The target is a PRD domain-containing protein from Enterococcus.

Target sequence: MHLTLMMTKIIQDVIGIIESELAITFKKDSFNYSRFITHLRHLIQRQVRDQQIFSDNSELYSTVRLQYPKVAACVDKIDAYFEKEYHWKYSDEEKLYLIMHINRVCAEN

Starting nanobody, numbered sequentially along the chain: QVQLQESGGGLVQAGGSLRLSCAASGSISNALGMTWYRQAPGKQREWVATMFSNGLILYASSVEGRFTLSRDNAKNTVYLQMNSLKPEDTAVYYCNLYLIRGGYWGQGTQVTVSS

This is the structural model for those sequences.
Amino acid sequence: MHLTLMMTKIIQDVIGIIESELAITFKKDSFNYSRFITHLRHLIQRQVRDQQIFSDNSELYSTVRLQYPKVAACVDKIDAYFEKEYHWKYSDEEKLYLIMHINRVCAEN
Amino acid sequence: QVQLQESGGGLVQAGGSLRLSCAASGSISNALGMTWYRQAPGKQREWVATMFSNGLILYASSVEGRFTLSRDNAKNTVYLQMNSLKPEDTAVYYCNLYLIRGGYWGQGTQVTVSS
């Protein structure tokens, strides 16, 4: 119950950040949006369950940021939101995945 | 479950070429793409090249211009064409599927470049 309400709030806040920073409006009844929400739920659940994923992908991460600088800036704000509100820390690899998921849902929207 | 099978490694002289293959089986519907890593003896694993599901292809600076990724969609296989090989390219090469929760790894294929 508590996790379900917390998850709903976090997802709403993250979607708000993305829509504001990228100047988009999600089609929330689409398959692409539903798939993106599923990714967000896994990302949040890993922190709640203390199941962090680490690998050394710093060069790949830096390169991806250069390819998608606006999305990378958006992910930096999402990362700051998680740090400020929940004291969660995400690895470069997790942030890399978030960049690519946001890019995919926006391109397929 | 997805299974990965790497092939194409071997012994080659400096300046030579090899073509590595990574064939995936099973469902990959959640994959963001496929990545090659390599690990030389006594060193940490390093990123080599990635092909993302959106068509973006990225290379590590150490291999850019010499290595080329390509894909055969009918076979669900990614190829790594390695040209102008150097002794420092000697390593076990691994392919990995990029997923939300990490990925699936092959067992690796040895590439040995003699001077």

All structures and binding effects here are model predictions, and experiments might show something different.

The first variant put serine in place of the binder's Arg101, in CDR3, and ranked better. Arginine had only grazed the target's Arg46, whereas serine made a backbone hydrogen bond to it and rested against His42. The binder's Asn30 also engaged the target's Arg35. Removing a positive charge near Arg46 probably helped, and the swap was kept.

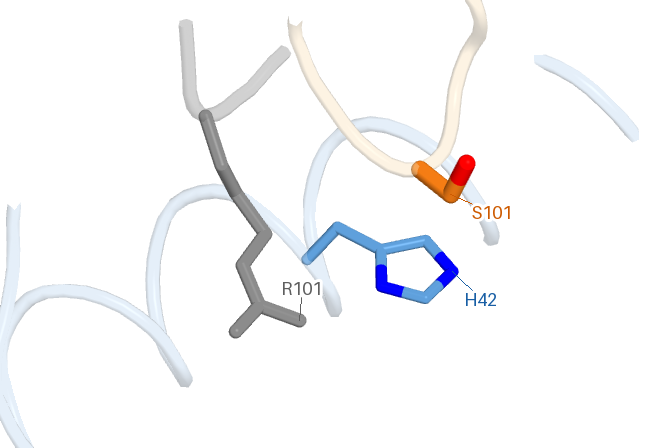
Serine in place of Arg101 beside the target's His42, with the old binder laid onto the new pose, the old side chain gray, the new one orange and target residues blue. The close-ups each come from a single predicted structure, whose polar contacts are dashed; the description keeps to bonds found in a majority of the models.

Glutamine in place of the binder's Ser101 ranked about the same. It preserved the contacts with the target's His42 and Arg46, as might be expected when the hydrogen bond comes from the backbone. Serine stayed.

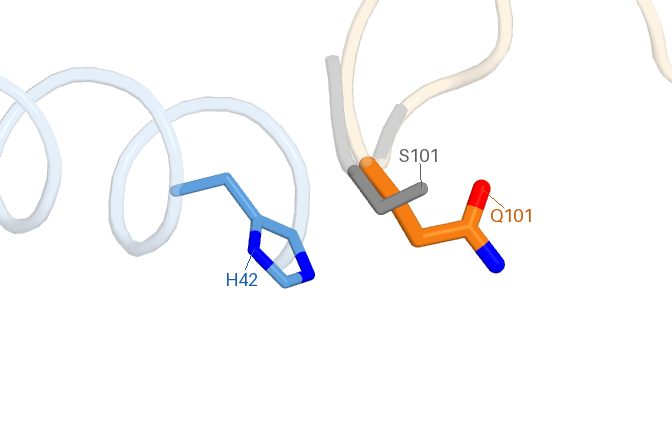
Glutamine in place of Ser101, with the target's His42.

With valine in place of Tyr98 and glycine in place of Ser101, both in CDR3, the binder ranked worse. Tyrosine had hydrogen-bonded to the target's Arg46 and lain against Glu93 and Tyr97; the shorter valine reached only Tyr97. Glycine gave up serine's hold on His42 and Arg46. Either loss could have mattered.

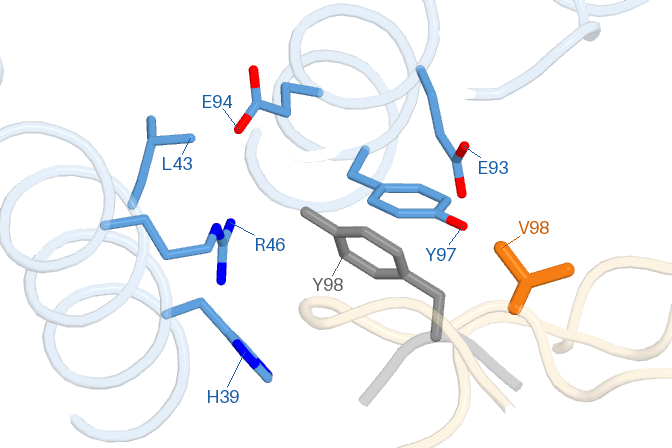
Valine in place of Tyr98, with target residues including Arg46, Glu93 and Tyr97.

Tryptophan in place of Gly33, together with isoleucine in place of Thr35, both in CDR1, ranked far worse. The original residues had only brushed the target's Tyr97. Tryptophan packed against it while isoleucine skimmed Leu60, but the pose shifted and the binder's Phe52 lost Tyr97. The added bulk may have been hard to accommodate.

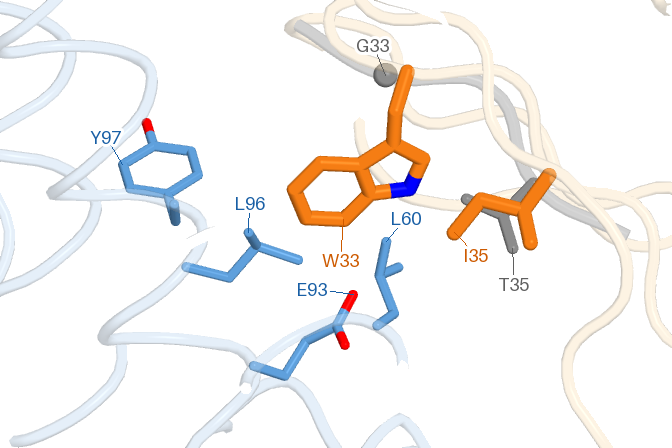
Tryptophan in place of Gly33 and isoleucine in place of Thr35, near the target's Leu60 and Tyr97.

A variant with tyrosine in place of Leu58 in CDR2 and arginine in place of Tyr98 ranked better than the best design so far. Tyr58 retained leucine's packing on the target's Leu60 and Thr63, extended it to Val64 and hydrogen-bonded to Gln67. Arg98 still lay against the target's Tyr97, reached Ile53 and formed salt bridges with Glu93 and Glu94. That acidic pair plausibly offset the like charge of nearby Arg46. Both swaps were carried forward, their separate contributions unknown.

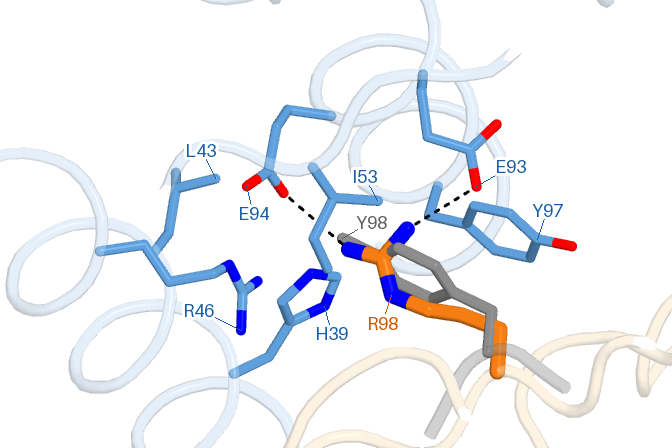
Arginine in place of Tyr98, with target residues including Arg46, Glu93, Glu94 and Tyr97.

Phenylalanine in place of both Leu32 in CDR1 and Ser101 ranked far worse. Phe32 added the target's Arg104 to leucine's contacts with Tyr97 and His101. Phe101 met His42 but lacked the backbone bond to Arg46, and the binder's Asn30 and Ile100 lost contacts with Arg35. Large nonpolar rings may have fitted poorly among these polar and basic residues.

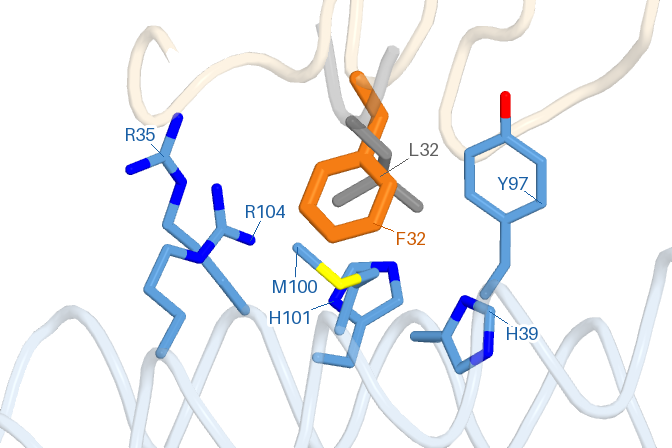
Phenylalanine in place of Leu32, with target residues including Arg35, Tyr97, His101 and Arg104.

The ranking was essentially unchanged by arginine in place of Tyr58 with phenylalanine in place of Gly103 in CDR3. Arginine lost the target's Val64 but kept Leu60, Thr63 and the hydrogen bond to Gln67, so a long side chain with a polar tip could apparently do similar work. Phenylalanine settled against the target's Ile53 and Glu93, where glycine had made little contact. Neither was kept.

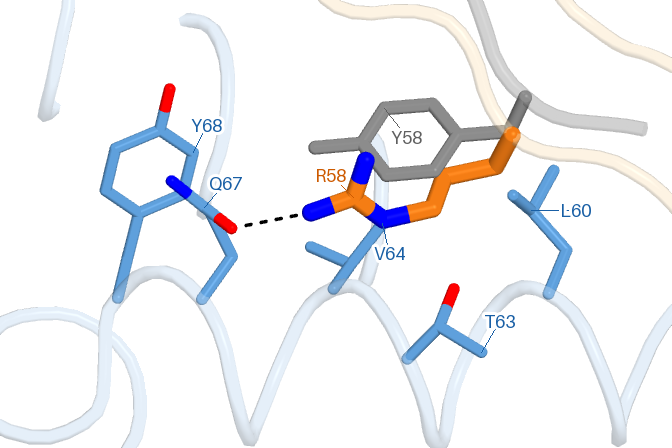
Arginine in place of Tyr58, with target residues including Leu60, Thr63, Val64 and Gln67.

Lysine in place of Tyr59 in CDR2, paired with glutamate in place of Arg98, ranked far worse. The binder adopted a different pose, with Glu98 bridging to the target's Arg35 and Arg104 instead of facing Glu93 and Glu94. Lys59 just brushed the target's His42, where tyrosine had had no consistent partner. Repulsion from the acidic pair was a likely cause, though the charge reversal was not tested alone.

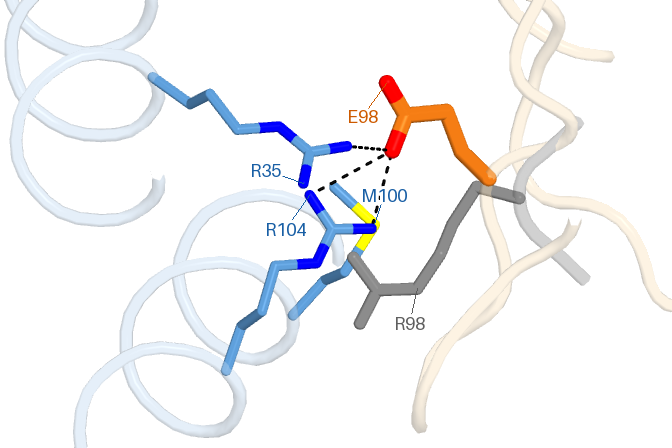
Glutamate in place of Arg98 near the target's Arg35, Met100 and Arg104, with the old binder laid onto the new pose.

Aspartate in place of Asn30, in CDR1, left the ranking about where it was. The backbone hydrogen bond to the target's Arg35 survived, but the packing against it did not, and the new charge formed no salt bridge. Asparagine remained.

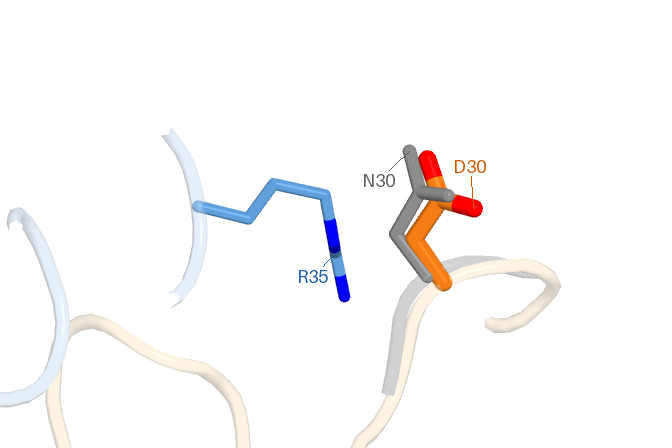
Aspartate in place of Asn30, with the target's Arg35.

The variant with tyrosine in place of Phe52, in CDR2, ranked far worse. Phenylalanine had nestled among the target's Leu60, Val64, Leu96, Tyr97 and Met100; tyrosine held only Tyr97 and Met100. The binder's Ser101 also lost its bond to Arg46. A hydroxyl needs room and a hydrogen-bonding partner, and this hydrophobic patch seemingly offered neither.

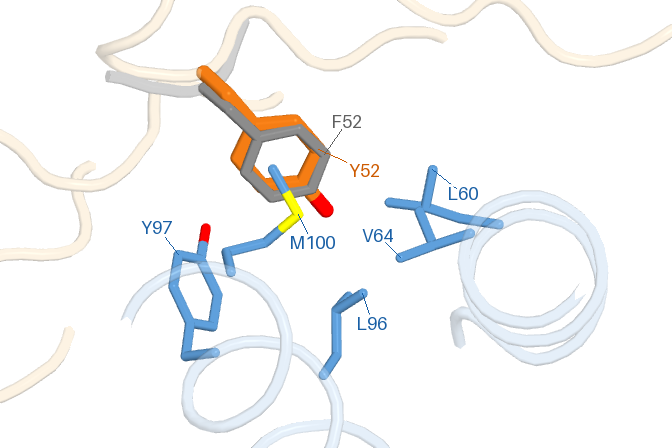
Tyrosine in place of Phe52, with the target's Leu60, Val64, Leu96, Tyr97 and Met100.

Aspartate in place of Leu32, combined with serine in place of Gly103, ranked better. Like leucine, aspartate lay against the target's Tyr97 and His101, but it added a salt bridge to Arg35 and a hydrogen bond to His101. Ser103 made fuller contact with the target's Ile53, while the binder's Ser101 let go of Arg46. A short acid seemed well matched to its basic surroundings, though serine may have contributed. This became the best design so far.

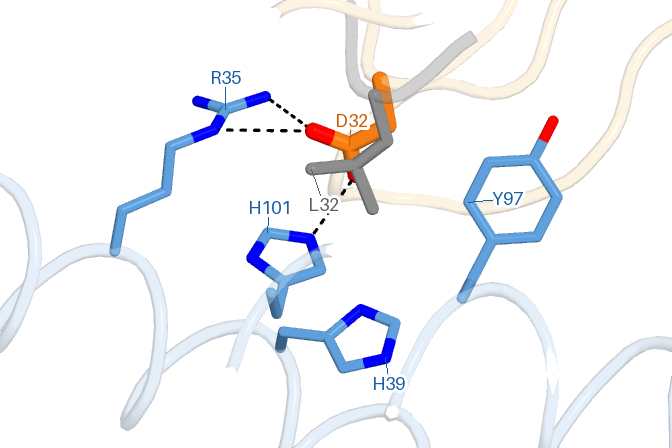
Aspartate in place of Leu32, with the target's Arg35, His39, Tyr97 and His101.

With tyrosine in place of Asn30 and tryptophan in place of Gly33, the design ranked worse. Tyrosine lost the backbone bond to the target's Arg35 and found no lasting substitute. Tryptophan spread over Glu93, Leu96 and Tyr97, but the binder's Asp32 lost its salt bridge and Phe52 again lost Tyr97. Both variants containing Trp33 suggested that it gained contacts at its neighbors' expense.

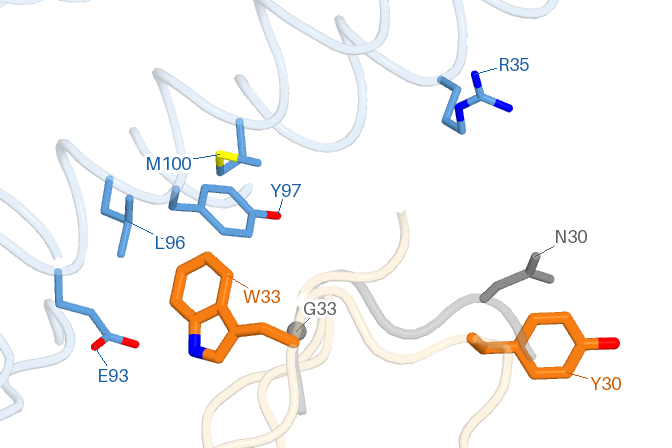
Tryptophan in place of Gly33 and tyrosine in place of Asn30, with target residues including Arg35, Leu96 and Tyr97.

Glutamate in place of Asp32, along with leucine in place of Arg98, ranked worse. Glutamate kept the salt bridge to the target's Arg35 and the hydrogen bond to His101, though it no longer packed on the histidine. Leucine maintained contact with Ile53 and Tyr97 but could not pair with Glu93 and Glu94, arguably the greater loss. The binder's Ile100 also left Arg35 and His39 for His42.

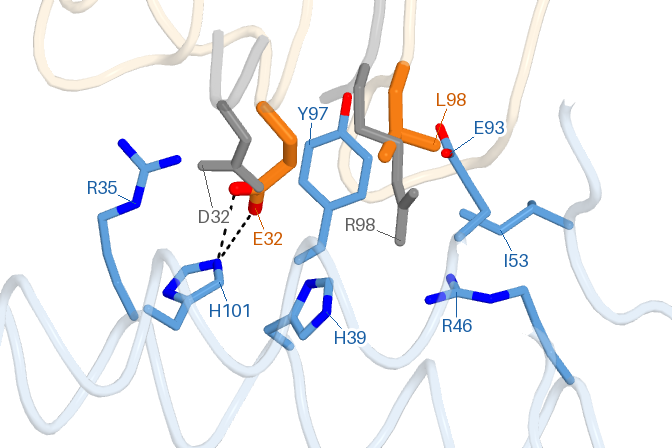
Glutamate in place of Asp32 and leucine in place of Arg98, with target residues including Arg35, Glu93, Tyr97 and His101.

A far worse ranking followed phenylalanine in place of Arg98 and threonine in place of Gly102, in CDR3. The ring touched the target's His39 and Tyr97, but arginine's salt bridges were gone. Threonine lost even glycine's faint contact with Arg46 and Ile53. The binder's Asp32 gained a salt bridge to Arg104 while leaving His101. The missing charge, a stiffer loop or both could have been responsible.

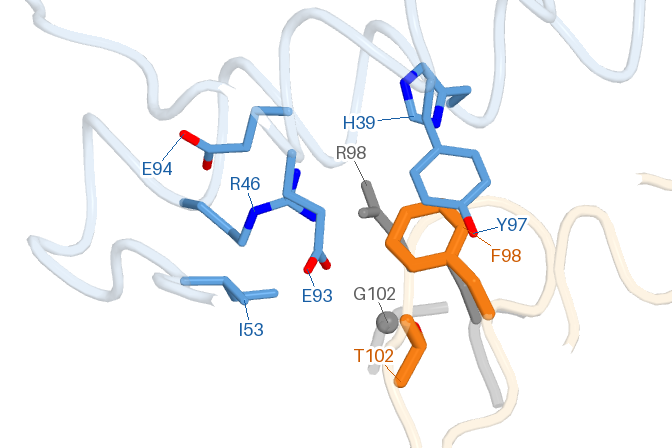
Phenylalanine in place of Arg98 and threonine in place of Gly102, with target residues including His39, Glu93, Glu94 and Tyr97.

Asparagine in place of Asp32, with valine in place of Thr50 in CDR2, ranked far worse. Valine met the target's Leu60 as threonine had, but the pose was different: Asn32 had left Arg35, Tyr97 and His101 and only grazed Asn57. Lost charge alone was an incomplete explanation, since earlier designs had bound this site in the model with leucine at 32.

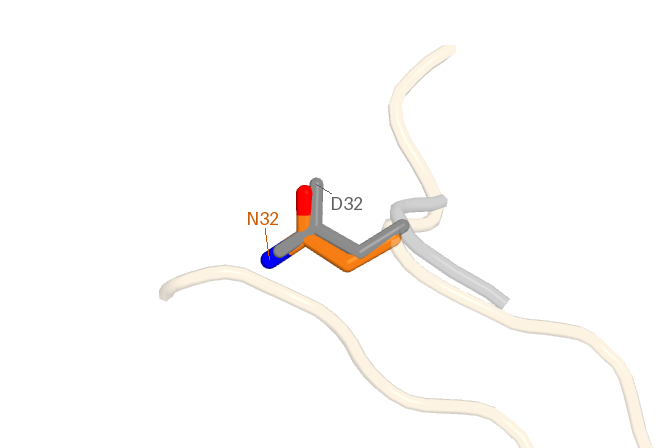
Asparagine in place of Asp32, with the old binder laid onto the new pose and no target residue near enough to draw.

Tyrosine in place of Asp32, on its own, ranked worse. It packed against the target's His39, Tyr97 and His101 and still hydrogen-bonded to His101, but the salt bridge to Arg35 disappeared, as did the contact between that arginine and the binder's Ile100. Charge pairing appeared more valuable here than aromatic surface.

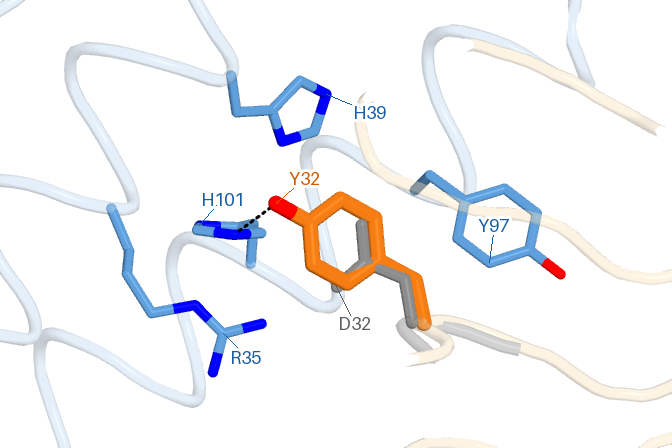
Tyrosine in place of Asp32, with the target's Arg35, His39, Tyr97 and His101.

The best design overall carried Asp32, Tyr58, Arg98, Ser101 and Ser103. It ranked far better than the starting nanobody, and its interface was predicted with confidence.

Final sequence: QVQLQESGGGLVQAGGSLRLSCAASGSISNADGMTWYRQAPGKQREWVATMFSNGLIYYASSVEGRFTLSRDNAKNTVYLQMNSLKPEDTAVYYCNLRLISGSYWGQGTQVTVSS

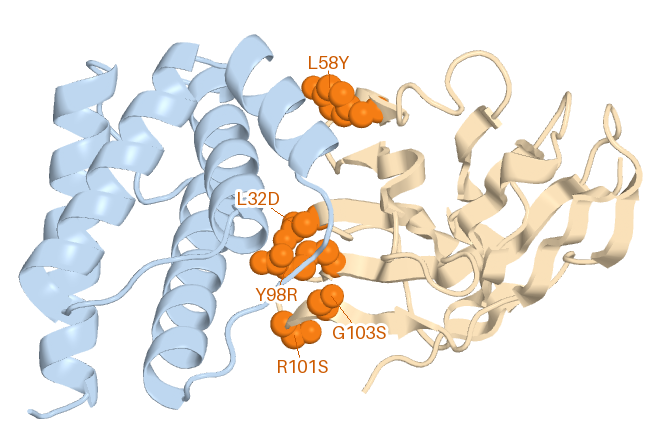
The final complex, with the target pale blue, the binder pale orange and side chains that differ from the start as orange spheres.

The predictions favored a hydrophobic center flanked by matched charges. The binder's Phe52 covered the target's Leu60, Val64, Leu96, Tyr97 and Met100, and even an added hydroxyl was costly. On either side, the preferred residues were a short acid at binder position 32, facing the target's Arg35 and His101, and arginine at 98, facing Glu93 and Glu94. Binder position 58 suited a side chain able to lie along the target's Leu60 and Thr63 and hydrogen-bond to Gln67, while at 101 serine or glutamine was favored over arginine.

Supporting contacts joined the binder's Ile100 to the target's Arg35, Thr38 and His39, and its framework residues Tyr37, Trp47 and Ser61 to the stretch from Ser55 to Leu60, though these positions were never varied. The predictions argued against tyrosine at binder position 52 and aromatic rings at 32 and, on the evidence of paired swaps only, against tryptophan at 33 or giving up the positive charge at 98.